Designing a minibinder against a Vibrio amino acid ABC transporter substrate-binding protein

A surface that mixes hydrophobic patches with charged side chains poses a chemical problem: a binder must cover the patches without stranding a charge away from water or bringing like charges together. The site on this target, an amino acid ABC transporter substrate-binding protein from Vibrio, was such a surface. All structures and outcomes described here were predicted by computation, and none was measured in an experiment.

Target sequence: MAKYAFIVLCFIFSGHSYALKPLTGVQDEWPPYFNAPSQPLGYAHQIVKDTLCLAGYALETHFLPWKRAYKSTLEAKSDVLLGVWKTPEREQDFLFSHPYYINQIKLISPKSAPIKYQDAQSLSEIRLGLVSGYAYGEALKSKTGLNILAAKDVKENILYLTKQRADAILMDEAVFSWNLKTMGLKLKDFYVSDLAVKRVPLHIAVSREHPLAEAIISHFNSAIRNSSVCEIQ

Starting binder, 79 residues: MLSRQLLFAMLDVLQDEGLDEPGAEITEATRARLRAAYDQAKADGAKSDVTQEEFLEQFEIFHEAAEEELRGDDFFVER

A model of the two together, with the target as the first chain:
Amino acid sequence: MAKYAFIVLCFIFSGHSYALKPLTGVQDEWPPYFNAPSQPLGYAHQIVKDTLCLAGYALETHFLPWKRAYKSTLEAKSDVLLGVWKTPEREQDFLFSHPYYINQIKLISPKSAPIKYQDAQSLSEIRLGLVSGYAYGEALKSKTGLNILAAKDVKENILYLTKQRADAILMDEAVFSWNLKTMGLKLKDFYVSDLAVKRVPLHIAVSREHPLAEAIISHFNSAIRNSSVCEIQ
Amino acid sequence: MLSRQLLFAMLDVLQDEGLDEPGAEITEATRARLRAAYDQAKADGAKSDVTQEEFLEQFEIFHEAAEEELRGDDFFVER
């Protein structure tokens, strides 16, 4: 008698209270925001995972090169792009959350020859390194009067500075600090300008072709206003 | 960087005040709410060396960046 009552209770309980909807998320590695799978979750990765958990979703993250992550999400083959900057072009194809973070893109130069950012003219007449394929790199490539050194990745951009090929570089300050550490370089040997060149809101995005796009984004936005820790781990 | 608890406290105020919409303004009432949100988050165990003044500065940065994004303003921060 009691065993059947417990079985019925467990069935009802397990069917309704603890099921999270699976979501596949994609992103490139972008430490300290999105760390390699062998490391603790990055700062932004943890925020998105916790927010989606509060919204009723179990996030499974797959790391891909940026262009593949972008295309996979655009085609709704993956559910969510986890850390993306909004542009008018991208907004035609994606529905974006409210921002959950602000990236600050700083002008960085050697301590021995510091360059202070004050306005767009601060970028004129210098050899300026930036990572090709990031949104700020795309915006700057179209501007005349800039001497751009395009880097394939964050580490090559930093090497432009240390090898004196660039006078300054553009980089998110936390990304810079993280990569210096892994490269055995010291932050004190650099000047990071106080004023950001650009402050860039960070969003999740879902393809407008995704059947649950509006629901996922609405649930995410509602959960971001909730300070509770997700109880299901 | 802000702890997750402080970041969520900040984002809660941003959205409740409608400050992620064009033309919204930060008021003294907004700043009072932010101070209270910071104090509550710290009381709830938020672990960060960010001061209350730094928290308010980060909120202003967040609001400005979000508003610029909605307007589609120039890439550069101007001074």
């Amino acid at each position: 008698m009691a065993k059947y009552a417990f079985i019925v209770l467990c069935f009802i309980f397990s069917g309704h209270s603890y099921a999270l909807k699976p979501l596949t998320g994609v992103q490139d590695e972008w430490p300290p925001y999105f760390n390699a799978p062998s490391q603790p979750l990055g700062y932004a990765h943890q925020i998105v995972k916790d927010t989606l958990c509060l919204a009723g979703y179990a996030l499974e993250t797959h790391f891909l090169p940026w262009k593949r992550a972008y295309k996979s999400t655009l085609e709704a083959k993956s559910d969510v792009l986890l850390g993306v900057w909004k542009t008018p072009e991208r907004e035609q194809d994606f529905l974006f959350s409210h921002p959950y973070y602000i990236n600050q893109i700083k002008l960085i130069s050697p301590k021995s020859a510091p360059i202070k950012y004050q306005d767009a003219q601060s970028l004129s007449e210098i050899r300026l390194g930036l990572v090709s394929g990031y949104a700020y790199g795309e915006a700057l490539k179209s501007k005349t009067g800039l001497n751009i050194l395009a880097a394939k990745d964050v580490k090559e951009n930093i090497l432009y500075l240390t090898k004196q090929r660039a006078d300054a570089i553009l980089m998110d300050e936390a990304v810079f600090s993280w990569n210096l550490k892994t490269m055995g370089l010291k932050l004190k040997d650099f000047y990071v300008s106080d004023l950001a060149v650009k402050r860039v809101p960070l969003h999740i995005a879902v393809s407008r072709e995704h059947p649950l796009a509006e629901a996922i984004i609405s649930h995410f936005n509602s959960a971001i206003r909730n300070s509770s820790v997700c109880e299901i781990q | 960087m802000l702890s997750r608890q402080l970041l969520f406290a900040m984002l809660d105020v941003l959205q409740d005040e409608g400050l992620d919409e064009p033309g919204a303004e930060i008021t003294e009432a907004t700043r009072a709410r932010l101070r209270a949100a910071y104090d509550q988050a710290k009381a709830d165990g938020a672990k960060s060396d960010v001061t209350q003044e730094e928290f308010l500065e980060q909120f202003e940065i967040f609001h400005e960046a979000a508003e610029e994004e909605l307007r589609g303003d120039d890439f550069f921060v101007e001074r």

In the starting model, the binder's first helix laid Leu7, Phe8 and Leu11 over a patch formed by target Ile47, Tyr100 and Ile224. On either side, binder Arg4 paired with target Asp50, and binder Asp16 with target Arg225. The third helix covered target Pro99, Ile102 and Pro201, while Phe75 and Phe76 in the binder's tail reached the area around target Leu140 and Lys198. Each variant was made from, and compared with, the parent sequence, meaning the best design up to that point.

Variant 1. A65Y/L70Y was predicted to weaken binding. In the parent, binder Ala65 on the third helix nestled against target Ile102, Arg199 and Pro201, whereas binder Leu70 had no consistent contact. Neither tyrosine could be placed reliably. A large ring may not fit where a methyl group had sat, although the two changes were not tested separately.

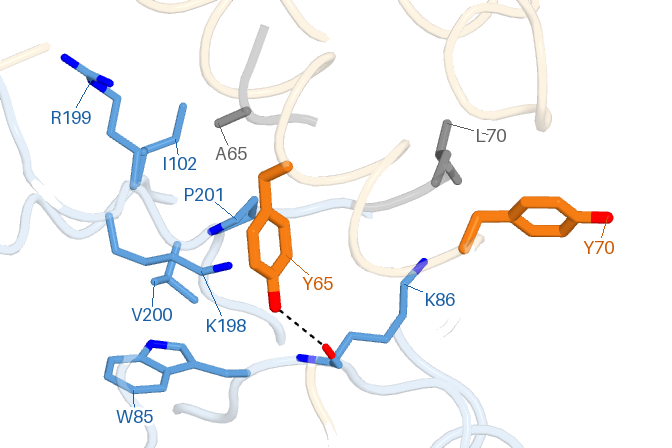
A65Y/L70Y, with old side chains in gray, new ones in orange and target residues, including Ile102, Arg199 and Pro201, in blue. Here and below, any dashes link polar atoms that lie close in one sampled model; only those that persist from model to model count as bonds in the text.

Variant 2. D16E/A66F left predicted affinity about the same and was not kept. Binder Asp16 had formed a salt bridge with target Arg225, and binder Ala66 had only grazed target Pro99 and Pro201. Glutamate preserves the negative charge, and a peripheral position may have room for a ring, but the modelled arrangement was too uncertain to confirm either idea.

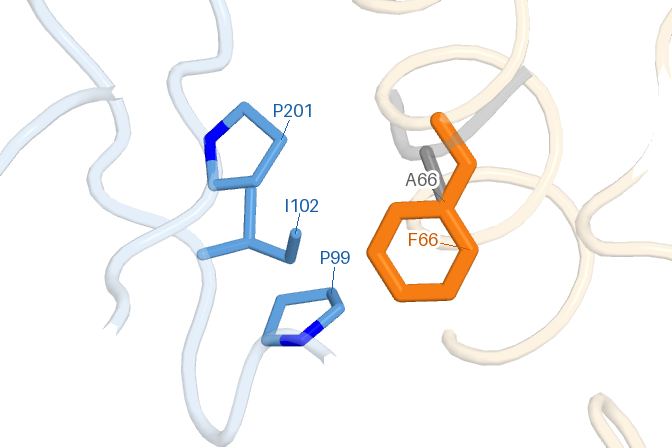
A66F beside target Pro99, Ile102 and Pro201.

Variant 3. E64L/D73Y was expected to reduce affinity. Binder Glu64 had paired with target Arg199, while binder Asp73 lay at the edge of contact with target Lys198. Where the replacements sat was unclear. Both removed a negative charge near a positively charged stretch of the target, a plausible cost that could not be assigned to either alone.

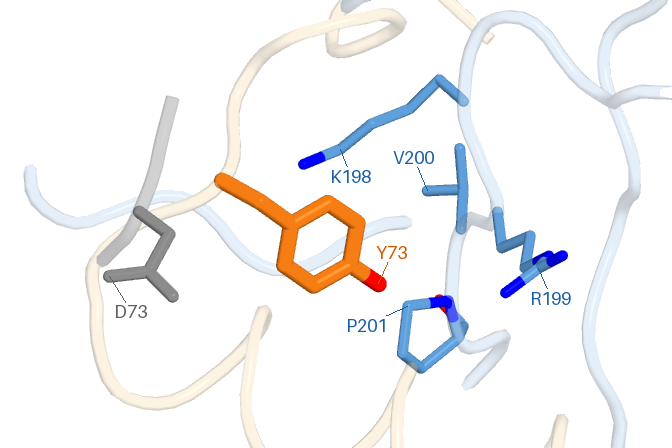
D73Y overlaid on the parent's pose, with target Lys198, Arg199, Val200 and Pro201.

Variant 4. L11M was predicted to strengthen binding and became the parent sequence. On the binder's first helix, Leu11 had touched target Tyr100 and Ile224, and Met11 retained only Ile224. Nearby, binder Phe8 traded its contact with target Ile47 for one with Asn226. Methionine is unbranched and flexible, so it may have settled more easily against this patch, but the contacts alone did not explain the gain.

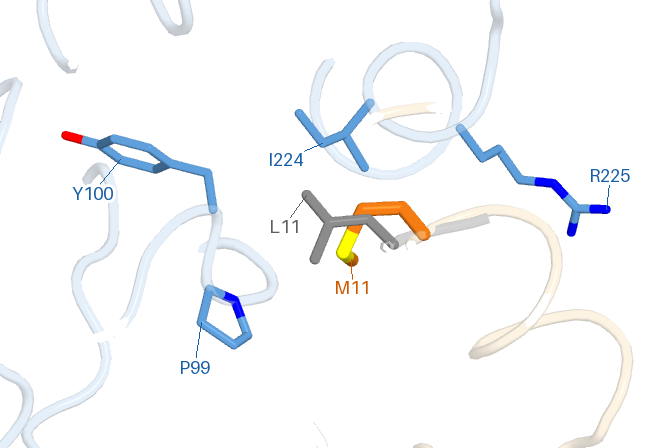
L11M among target Pro99, Tyr100, Ile224 and Arg225.

Variant 5. M1L/Q15E brought a large predicted loss. Binder Met1 had rested on target Tyr43, and binder Gln15 against target His98 and Arg225. A glutamate near an arginine might look attractive, yet no dependable bound arrangement emerged. One possibility is that a charge at position 15 was costly to bury beside the binder's own Asp12 and Asp16, though M1L may also have contributed.

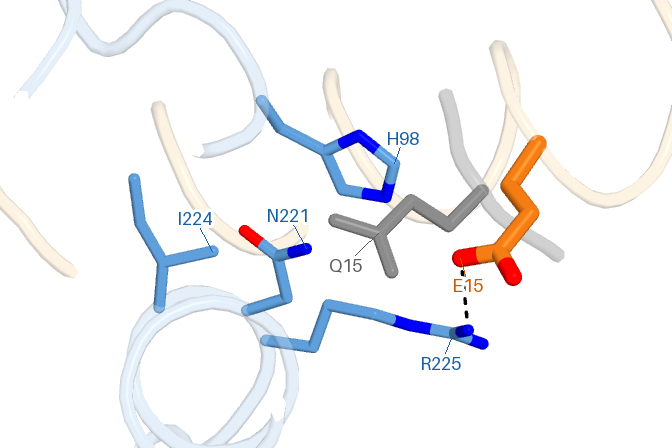
Q15E with target His98, Asn221, Ile224 and Arg225.

Variant 6. With E69K, predicted affinity was far lower. Binder Glu69 on the third helix had formed a salt bridge with target Lys86, hydrogen-bonded to His203 and leaned on Pro201. The lysine's position was unresolved, but reversing the charge would replace attraction to Lys86 with repulsion. As a single change, this gave clear support to keeping glutamate here.

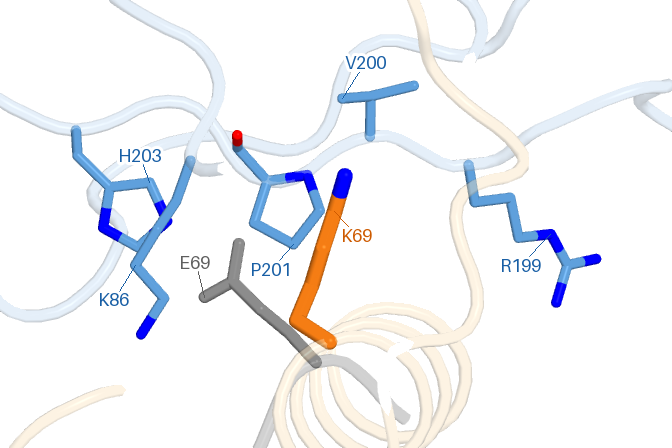
E69K superimposed on the parent's pose, near target Lys86, Pro201 and His203.

Variant 7. L2E/F76Y was predicted to bind far worse. Binder Leu2 had hydrogen-bonded to target Tyr43 through its backbone, and binder Phe76 had lain against target Leu140 and Lys198. Both changes added polarity, which can be costly where a side chain is shielded from water. Without a trustworthy model of the complex, the cause remained open.

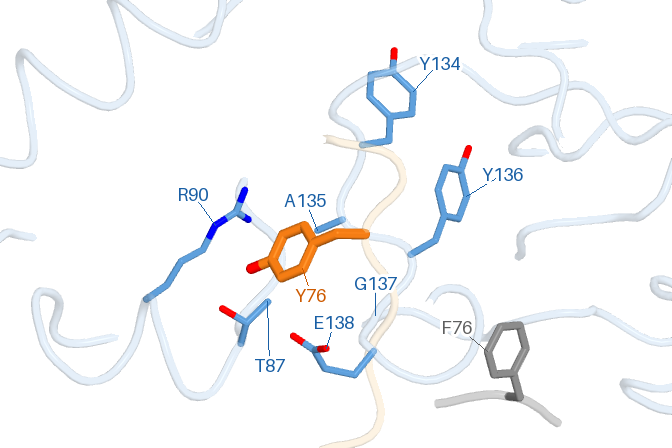
F76Y laid onto the parent's pose, with target Thr87, Arg90 and Tyr134 through Glu138.

Variant 8. L7V/E64W was expected to reduce affinity sharply. Binder Leu7 had covered target Ile47, and the shorter valine may have fallen short of it. Tryptophan at binder position 64 could not preserve the salt bridge to target Arg199. Neither new residue was placed with certainty. Both variants lacking Glu64 had now fared poorly, though each carried a second change.

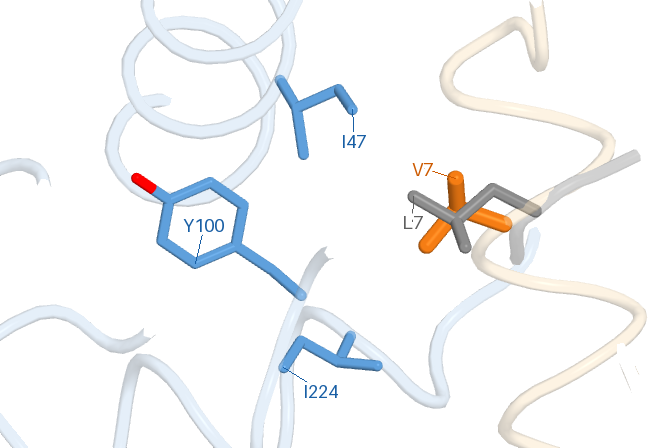
L7V next to target Ile47, Tyr100 and Ile224.

Variant 9. F75E/F76V was predicted to weaken binding greatly. Both phenylalanines in the binder's tail had contacted target Lys198, and Phe76 also reached target Leu140. Aromatic rings can cover a leucine or the hydrocarbon stem of a lysine, and an acid and a small valine probably offered less cover. The variant's own contacts could not be established.

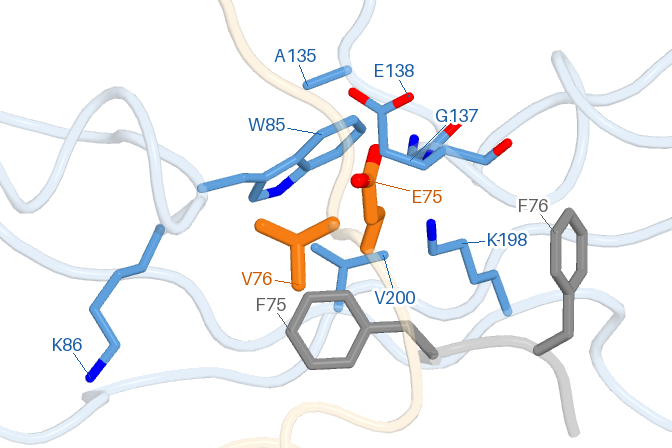
F75E/F76V overlaid on the parent's pose, with target residues including Trp85, Lys86, Glu138 and Lys198.

Variant 10. For M11A/D12S, the predicted loss was large. Binder Met11 had pressed against target Ile224, and binder Asp12 had formed a salt bridge with target Arg225. The model gave no reliable placement for the smaller residues. Alanine may have left the hydrophobic patch uncovered, but its effect could not be separated from that of serine.

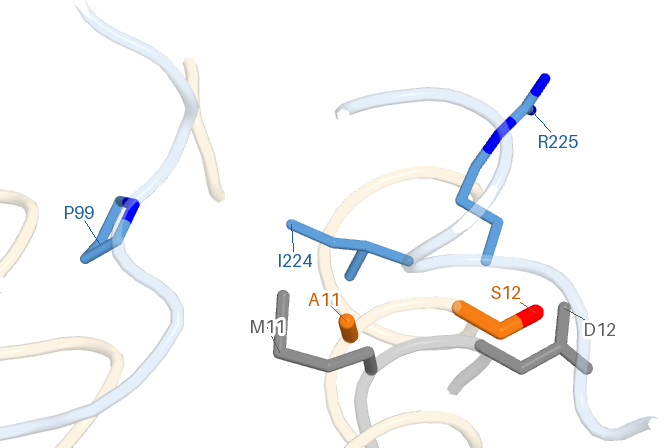
M11A/D12S facing target Pro99, Ile224 and Arg225.

Variant 11. D12Q was predicted to bind worse, so the parent still carried only L11M. Neutral glutamine could not reproduce the salt bridge between binder Asp12 and target Arg225, and it is also a longer polar side chain to accommodate. With its position uncertain, either charge or fit could have been responsible.

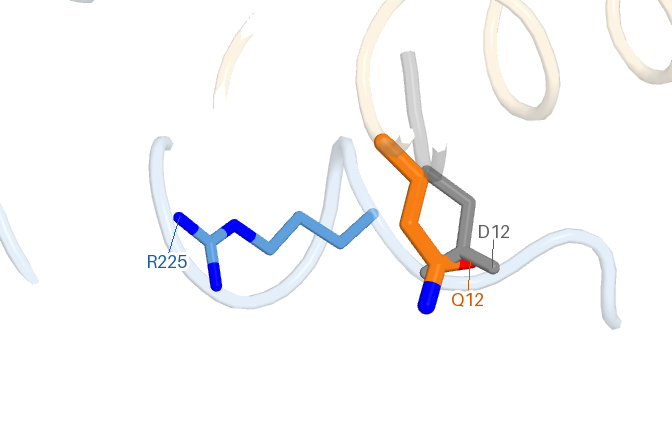
D12Q beside target Arg225.

Variant 12. F8A/D12A was expected to enhance affinity greatly, and both changes were carried forward. Binder Phe8 had contacted target Leu54, Ile224, Asn226 and Ser227, whereas Ala8 sat against Arg225, Asn226 and Ser227. Binder Ala12 touched target Arg225 in place of the salt bridge. Binder Arg4 lost its ion pair with target Asp50 but gained contact with Ile47 and hydrogen bonds to the backbone of Asn226 and Ser227. Farther away, binder Glu69 lost its packing against target His203. Smaller side chains may have let the first helix seat better, outweighing the lost salt bridges, although neither alanine was tested alone.

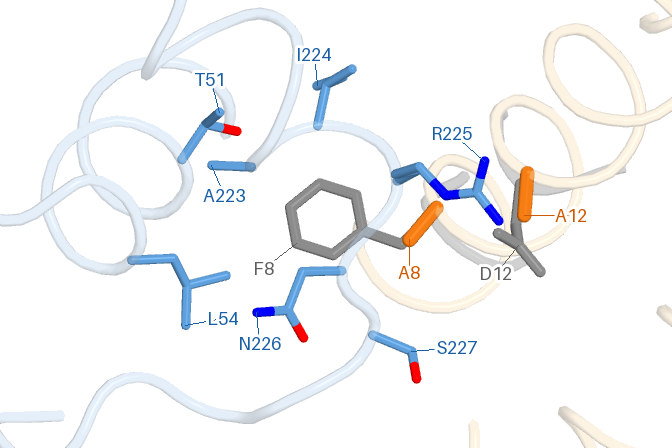
F8A/D12A with target Thr51, Leu54 and Ala223 through Ser227.

Variant 13. Predicted affinity was lower for R4H/R79T. Binder Arg4 had hydrogen-bonded to the backbone of target Asn226, Ser227 and Ser228. The shorter His4 kept the bond to Asn226 and added one to target Thr51, but lost the rest of that loop. Binder Arg79 had paired with target Asp28 and lain against Trp30, Trp66 and Trp85, while Thr79 found no lasting partner. Binder Glu69 also lost its hydrogen bond to target His203. Either end of the binder could have accounted for the result.

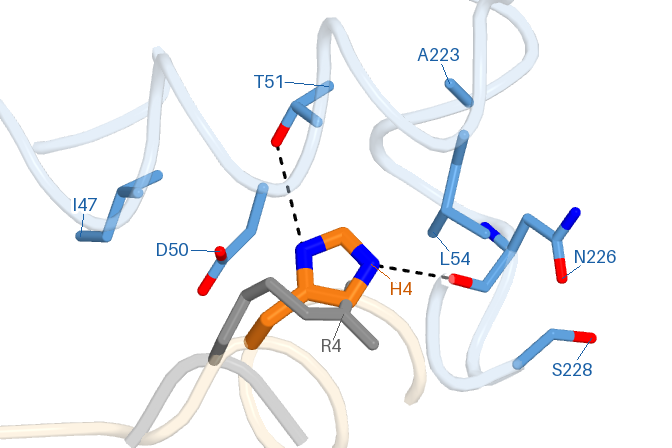
R4H among target Ile47, Asp50, Thr51, Leu54, Asn226 and Ser228.

Variant 14. V77G/E78L made little difference to predicted binding and was not retained. Binder Val77 had contacted target Trp85, Ala135 and Tyr136, and binder Glu78 had met target Thr87, Arg90 and Ala135. Gly77 held no regular contact, and Leu78 merely brushed target Lys143. Binder Phe76 meanwhile picked up target Leu140 and Val197, suggesting that the tail could compensate by lying differently.

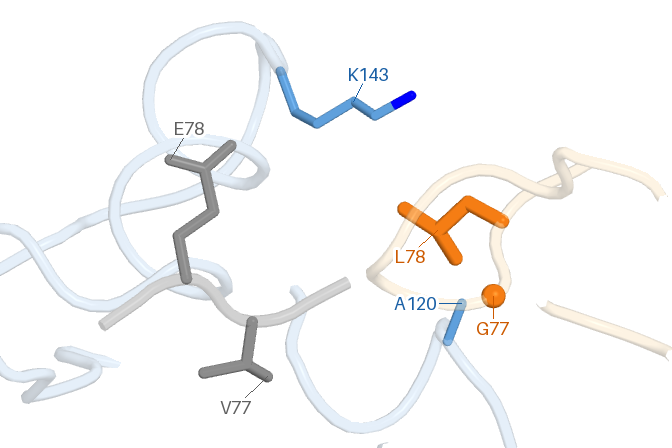
V77G/E78L near target Ala120 and Lys143, with the parent laid onto the variant's pose.

Variant 15. R79N was predicted to bind about as well as the parent, which stayed in place. Binder Asn79 kept none of the arginine's contacts with target Asp28, Arg90 or the tryptophans, and binder Val77 came away from target Trp85. Those interactions looked substantial but apparently contributed little. By inference, R4H was the likelier source of the loss in variant 13.

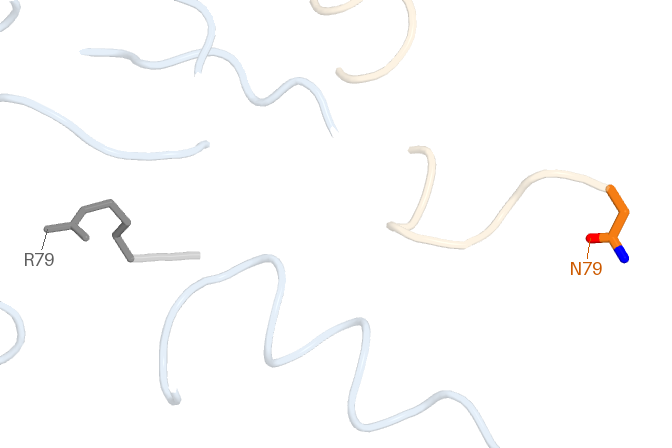
R79N, with the parent laid onto the variant's pose and no target residue near enough to draw.

Variant 16. M1A/R79L gave neither a predicted gain nor a loss and was set aside. Binder Met1 had touched target Tyr33, Tyr43 and Tyr101, of which Ala1 kept Tyr43. The binder shifted: its Leu79 met target Leu195 and formed a backbone hydrogen bond with Gln118, while its Asp74 bonded to the backbone of target Glu138 and Ala139. The tail again seemed to have alternative resting places of similar value.

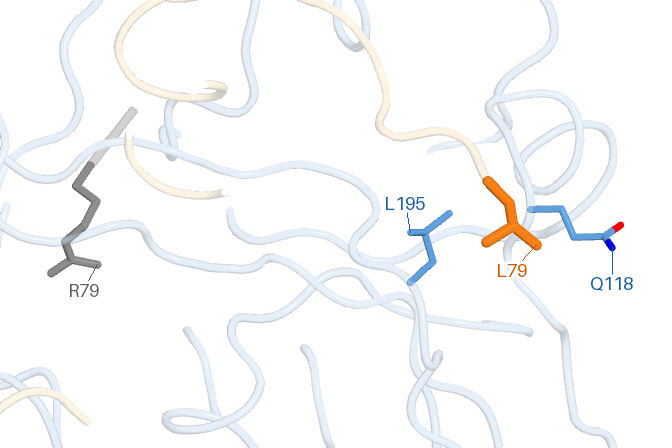
R79L beside target Gln118 and Leu195, with the parent superimposed on the variant's pose.

Variant 17. L14W/Q15T produced a predicted gain and was kept. Binder Leu14 had made no persistent contact, but Trp14 reached target His98 and Pro99, whose rings suit a broad aromatic partner. Binder Thr15 preserved the hydrogen bond to target Arg225 while giving up glutamine's packing and its bond to the backbone of target Asn221. Binder Met11 gained target His98, and binder Glu69 again packed against target His203, although binder Phe62 lost target Tyr100 and Tyr101. The smaller threonine may have made room around His98 for the tryptophan, but the credit belonged to the pair.

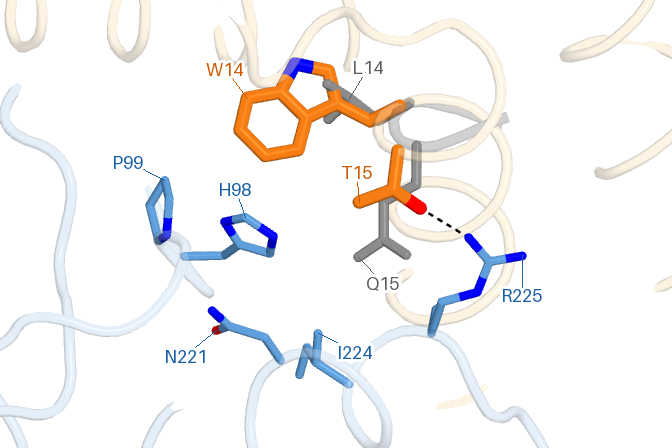
L14W/Q15T with target His98, Pro99, Asn221, Ile224 and Arg225.

Variant 17 was the best design overall. It carried F8A/L11M/D12A/L14W/Q15T, all on the first helix, and was predicted to bind far better than the starting binder, with a confidently modelled interface.

Final sequence: MLSRQLLAAMMAVWTDEGLDEPGAEITEATRARLRAAYDQAKADGAKSDVTQEEFLEQFEIFHEAAEEELRGDDFFVER

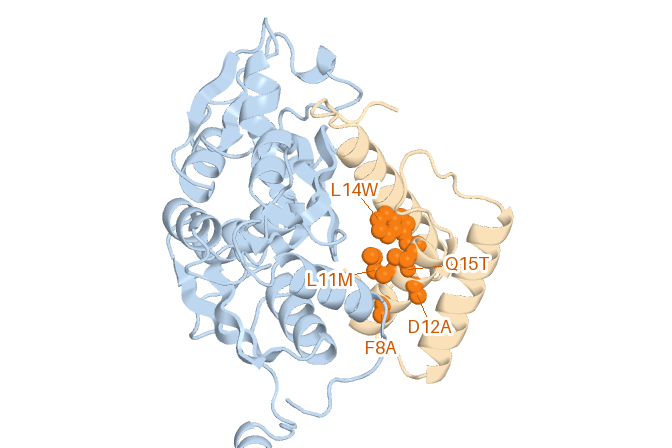
The whole final complex, with the target in pale blue, the binder in pale orange and side chains that differ from the start as orange spheres.

On the binder's first helix, the predictions favored a close fit to the target segment from Ile224 to Ser228. That meant arginine at position 4 to reach the loop backbone, alanines together at 8 and 12, and methionine at 11 against Ile224, with Leu7 covering target Ile47. Tryptophan at 14 with threonine at 15 suited target His98, Pro99 and Arg225, and an acid at 16 remained paired with that arginine.

On the third helix, the predictions favored Glu69 facing target Lys86 and His203. Paired changes gave more tentative support to Glu64 opposite target Arg199, a small residue at 65, and phenylalanines at 75 and 76 in the tail. Binder positions 77 to 79 appeared tolerant despite their modelled contacts. The clearest things to avoid were lysine at 69 and glutamine at 12, followed, with less certainty, by bulk at 65, a negative charge at 15, and shorter side chains at 4, 7 or 11.